Side-chain edits at the interface between an antibody Fv and a DUF951 protein

The surface covered by the binder combined strands bearing acidic, basic and small hydrophobic side chains with a proline-rich loop near the C-terminus. It belonged to the target, a DUF951 domain-containing protein from Chloroflexota. All structures and outcomes described here came from computational prediction and assessment of the interface, and none was measured.

The target sequence was: MSDIRVSRSKGPVALYLDDIVVLRKPHPCGGDTWRIVRLGADIGLRCVTCSRRVLVARASVERDIKRFVERGPLAPAD

The starting antibody Fv was: VH: QVQLQQPGAELVRPGASVKLSCKASGYTFTDYAINWFKQRPDQGLEWIGRIIPDDDLTHYNQKFKDKAILTVDRSSSTAYMQLSSLTSEDSAVYYCTREHFKHRYRIGLDYWGQGTSVTVSS VL: DVVMTQTPLSLPVSLGDQASISCRSSQTSETGNLNKYLHWYLQKPGQSPKLLIYKASNRYSGVPDRFSGSGSGTDFTLKISRVEAEDLGVYFCSQSYDLPITFGGGTKLEIK

Binder residues are marked HC (heavy chain) or LC (light chain) and numbered sequentially along each chain. In the starting model, HC Asp55 formed a salt bridge with target Arg67, while CDR-H3 and part of CDR-L1 lay against the proline-rich loop. LC Glu30 and LC Tyr97 met the target around Asp18. Each variant was built on the running best, initially this design, and compared with it.

HC D55K sharply reduced predicted binding and was discarded. The aspartate had paired with target Arg67, whereas the variant could not be placed reliably on the target. Lysine probably turned an attraction between opposite charges into a repulsion.

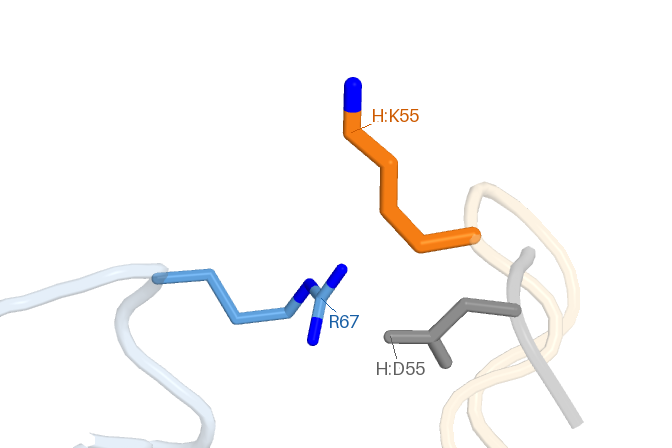
HC D55K is shown beside target Arg67, with the old side chain in gray, the new one in orange and the target residue in blue. The close-ups each come from a single predicted structure, whose polar contacts are dashed; only those that persist from model to model count as bonds in the text.

HC H59N with HC R104E was far less likely to bind, by the model. HC His59 had packed against and hydrogen-bonded to target Thr33, and HC Arg104 had lain along target Ala75 to Ala77, bonding to the Ala75 backbone. No dependable pose emerged. Glutamate cannot donate a side-chain hydrogen bond as arginine does, but either edit could have caused the decline.

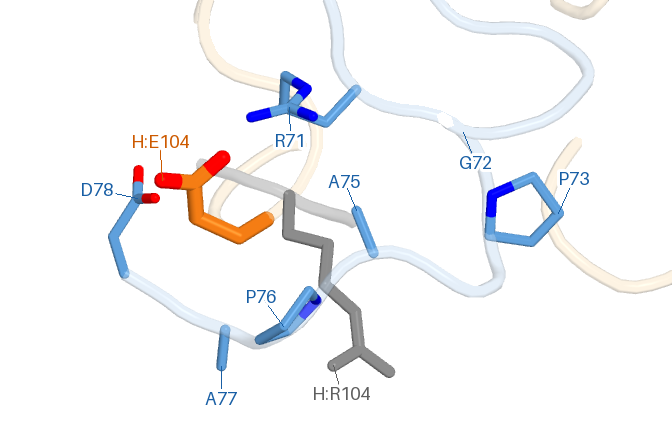
HC R104E is overlaid on the earlier pose, near target Ala75, Pro76 and Ala77.

HC D54Y improved predicted binding and entered the running best. Neither side chain held a steady contact with the target, and HC Arg104 lost its packing against target Ala75, so the contacts did not explain the gain.

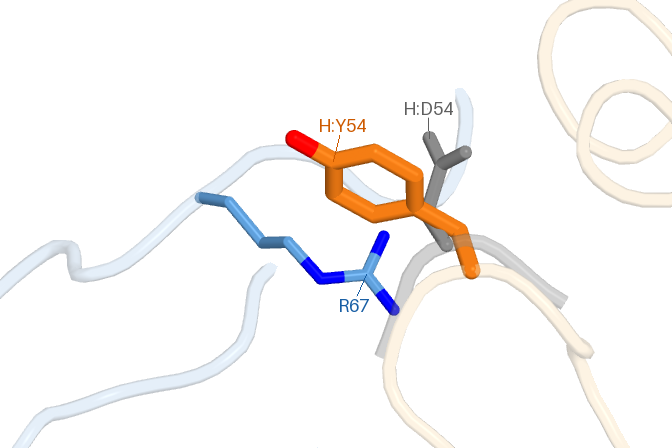
HC D54Y is shown with target Arg67.

HC L57K underperformed in silico and was dropped. The leucine had only grazed target Val22, Asp32, Thr33, Arg67 and Val69, while the lysine formed a salt bridge with Asp32. The binder shifted, bringing HC His103 against target Glu70 and Arg71 but costing HC His59 its packing on Thr33. The new charge pair apparently did not compensate for disturbing this partly hydrophobic patch.

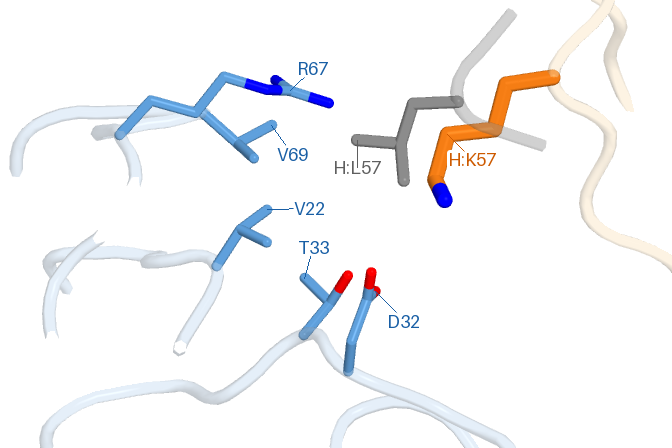
HC L57K is shown among target Val22, Asp32, Thr33, Arg67 and Val69.

Combining HC H103Y with HC R106V greatly reduced predicted binding. In the running best, HC His103 had hydrogen-bonded to target Asp78, while HC Arg106 no longer held its initial salt bridge to target Glu70. The variant's placement was uncertain. Loss of the hydrogen bond, or of positive charge near acidic residues, may have contributed.

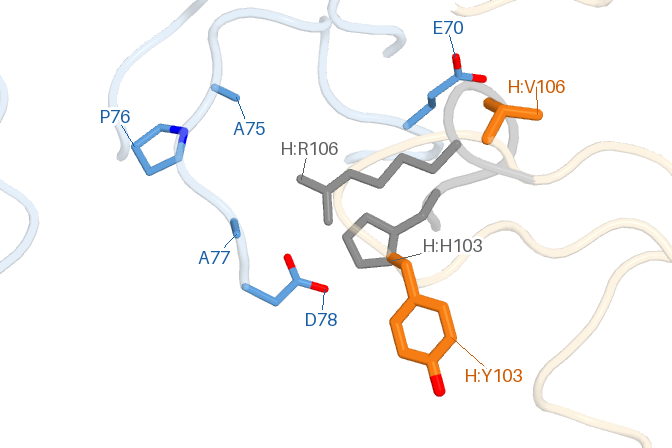
HC H103Y and HC R106V are overlaid on the earlier pose, with target Glu70 and Ala75 to Asp78.

LC S29R with LC Y97R underperformed by a wide margin in silico. LC Ser29 had merely brushed target Asp18, but LC Tyr97 had hydrogen-bonded to it, packed against it and target Arg35, and made a backbone hydrogen bond to Arg35. The model found no convincing complex. Repulsion from Arg35 was plausible, although the effects of the edits could not be separated.

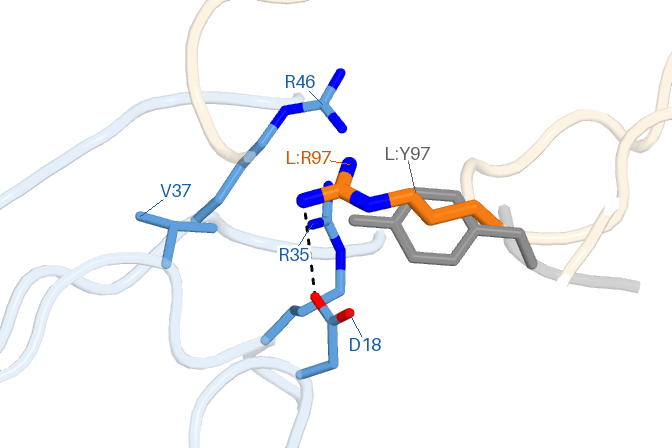
LC Y97R is shown with target Asp18, Arg35, Val37 and Arg46.

LC Y97V, on its own, made the design much less likely to bind, by the model. No reliable pose remained in place of the tyrosine's hold on target Asp18 and Arg35. Valine keeps the backbone groups and adds no charge, which suggested that the tyrosine's broad ring, its hydroxyl or both mattered.

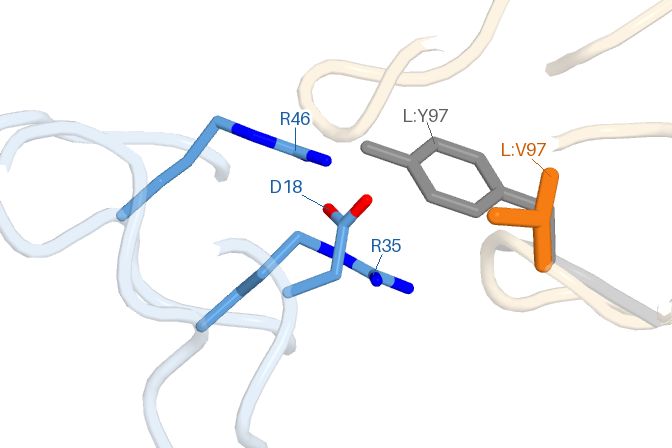
LC Y97V is overlaid on the earlier pose, beside target Asp18, Arg35 and Arg46.

With HC I52R and LC Y37W, predicted binding was reduced, and neither edit was kept. Both original residues had made only glancing contact. The arginine bonded to the backbone of target Phe68 and Val69, and the tryptophan packed against target Asp18 and Pro73. The pose moved and the heavy chain gained further contacts, but LC Glu30 lost its packing and backbone hydrogen bond with Asp18, perhaps outweighing those additions.

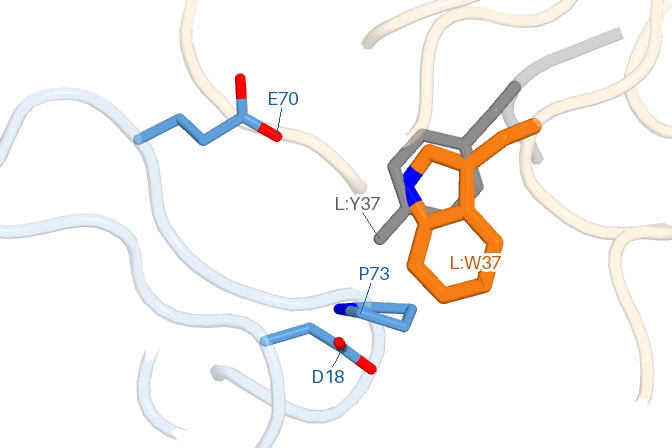
LC Y37W is shown with target Asp18, Glu70 and Pro73.

LC K36H outperformed the running best in silico and was carried forward alongside HC D54Y. The lysine had by then scarcely reached target Pro73, whereas the histidine packed against it, and LC Glu30 regained its starting salt bridge with target Arg53. A flat aromatic ring probably offered the proline a better surface than a flexible, charged chain.

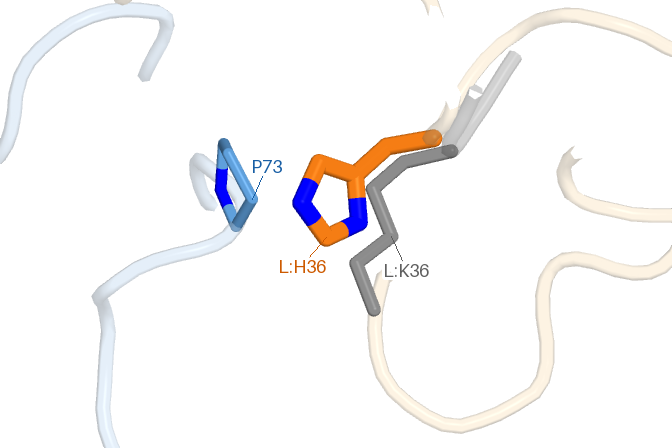
LC K36H is shown beside target Pro73.

HC D55Y with LC Y97D caused a steep fall in predicted binding. The edits removed the salt-bridge partner of target Arg67 and the ring that lay against target Asp18 and Arg35, leaving no trustworthy pose. Either loss might have sufficed, and the new aspartate may also have been repelled by Asp18.

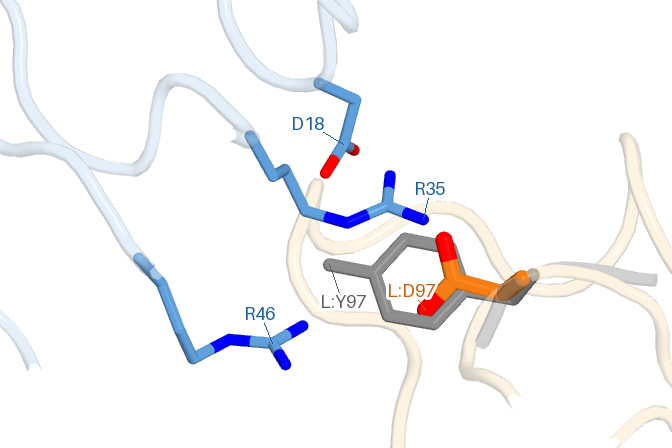
LC Y97D is overlaid on the earlier pose, near target Asp18, Arg35 and Arg46.

LC Y97G was far less likely to bind, by the model. Glycine left no side chain to meet target Asp18 or Arg35, and the binder's position became uncertain. The loop may have loosened too, but the similar result with valine pointed to the missing tyrosine contacts.

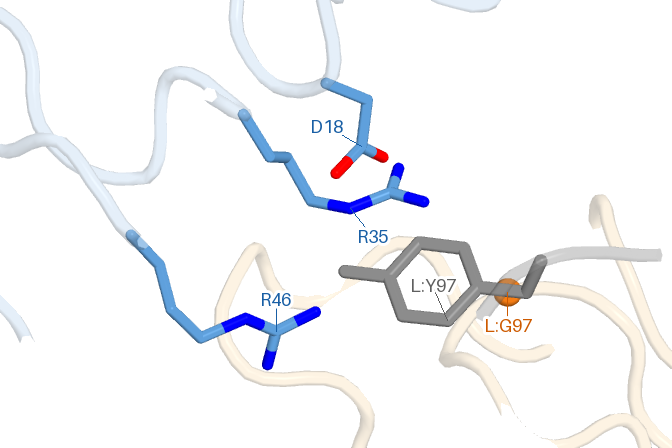
LC Y97G is shown with target Asp18, Arg35 and Arg46.

LC E30L with LC H36M greatly underperformed in silico. LC Glu30 had packed against target Asp18 and Val37 and paired with target Arg53, while LC His36 had rested on target Pro73. Leucine cannot form a salt bridge and methionine has no ring, but without a credible pose or separate variants, neither edit could be singled out.

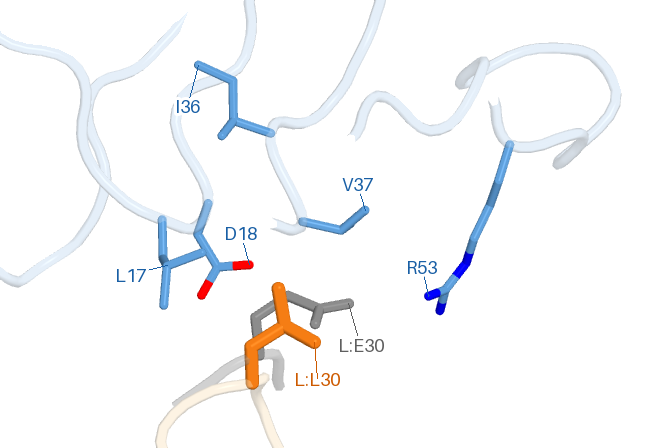
LC E30L is shown with target Asp18, Val37 and Arg53.

LC Y37K reduced predicted binding and was set aside. The tyrosine had lightly touched target Asp18, Arg35, Glu70, Gly72 and Pro73. Lysine made a salt bridge with Glu70, but LC Glu30 lost its own with target Arg53, and HC Arg104 no longer packed against target Ala77. The tyrosine may have fitted this space better than its faint contacts implied.

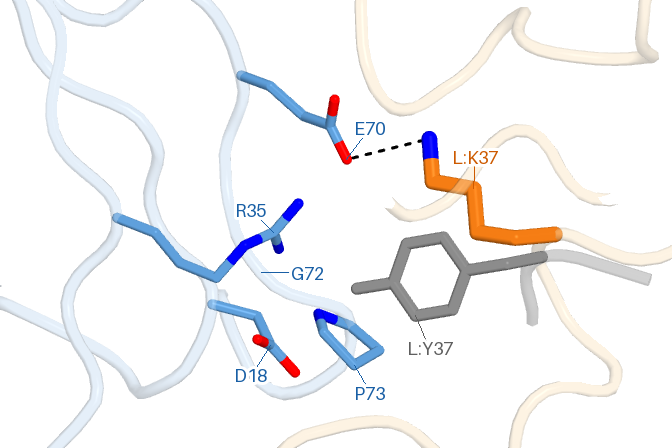
LC Y37K is shown among target Asp18, Arg35, Glu70, Gly72 and Pro73.

HC I52F with LC Y97W was more likely to bind, by the model, and both edits joined the running best. Phenylalanine packed against target Val69, which isoleucine had only skimmed. Tryptophan, an aromatic hydrogen-bond donor like tyrosine, kept the bond to target Asp18 and the backbone bond and packing with target Arg35. Packing on Asp18 was lost, as were the contacts of HC Arg104 with target Ala77 and LC Glu30 with target Arg53. Tryptophan thus appeared to be tolerated, although the gain could have come from either edit.

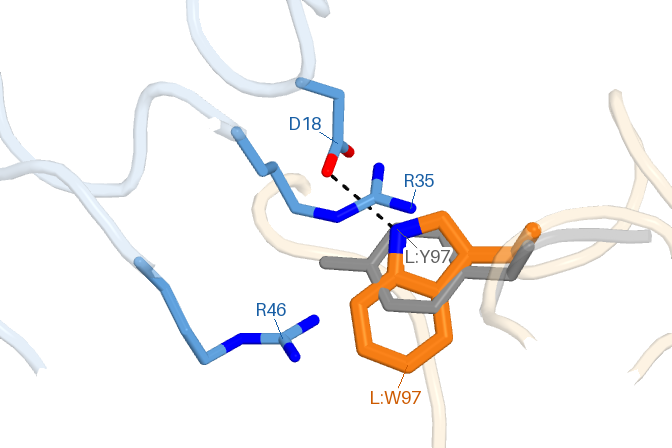
LC Y97W is shown beside target Asp18, Arg35 and Arg46.

HC H103K with LC I101Y improved predicted binding, and both were retained. HC His103 had by then only skirted the proline-rich loop. The lysine hydrogen-bonded to the backbone of target Gly72, Pro73 and Ala75, and through its own backbone to target Asp78, against which HC Lys102 now packed. LC position 101 had no steady target contact before or after. Lysine's amino group suits exposed backbone carbonyls, offering a plausible explanation, but an indirect contribution from the tyrosine could not be excluded.

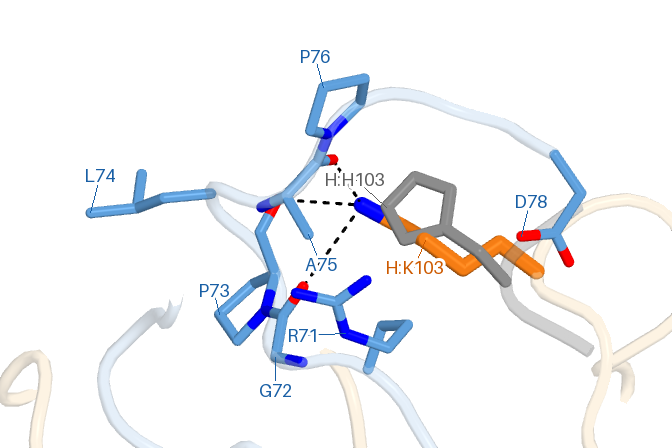
HC H103K is shown with target Arg71 to Pro76 and Asp78.

The overall best design carried HC I52F, D54Y and H103K with LC K36H, Y97W and I101Y. It far outperformed the starting design in silico, and its interface was predicted with confidence.

Its sequence was: VH: QVQLQQPGAELVRPGASVKLSCKASGYTFTDYAINWFKQRPDQGLEWIGRIFPYDDLTHYNQKFKDKAILTVDRSSSTAYMQLSSLTSEDSAVYYCTREHFKKRYRIGLDYWGQGTSVTVSS VL: DVVMTQTPLSLPVSLGDQASISCRSSQTSETGNLNHYLHWYLQKPGQSPKLLIYKASNRYSGVPDRFSGSGSGTDFTLKISRVEAEDLGVYFCSQSWDLPYTFGGGTKLEIK

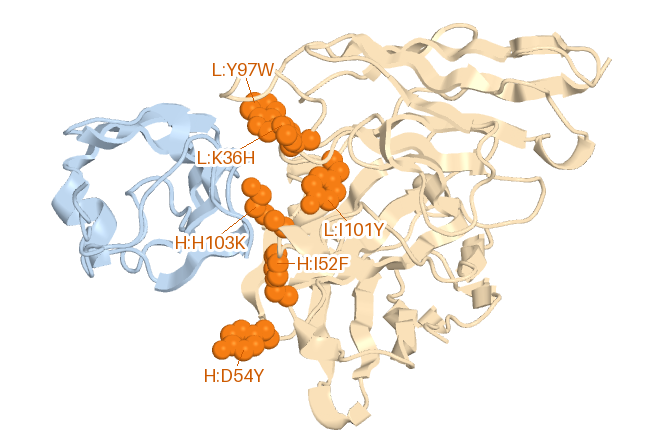
The whole complex is shown with the target in pale blue, the binder in pale orange and side chains that differ from the start as orange spheres.

Taken together, the predictions favored an aromatic hydrogen-bond donor at LC position 97, facing target Asp18 and Arg35, and an acidic side chain at HC position 55, facing target Arg67. They favored histidine at LC position 36 against target Pro73 and, on the evidence of paired edits only, phenylalanine at HC position 52 against target Val69 and lysine at HC position 103 along the loop backbone. Unchanged residues also carried the modelled interface, including HC His59 at target Thr33, HC Arg106 at target Glu70, LC Glu30 at target Asp18 and Val37, and LC Asp98 at target Arg35 and Arg46.

The predictions disfavored small side chains at LC position 97, as well as charged ones, which were tried only alongside other edits. They also disfavored positive charge opposite target Arg67, and lysine at HC position 57 or LC position 37, where a new salt bridge came at the expense of existing contacts.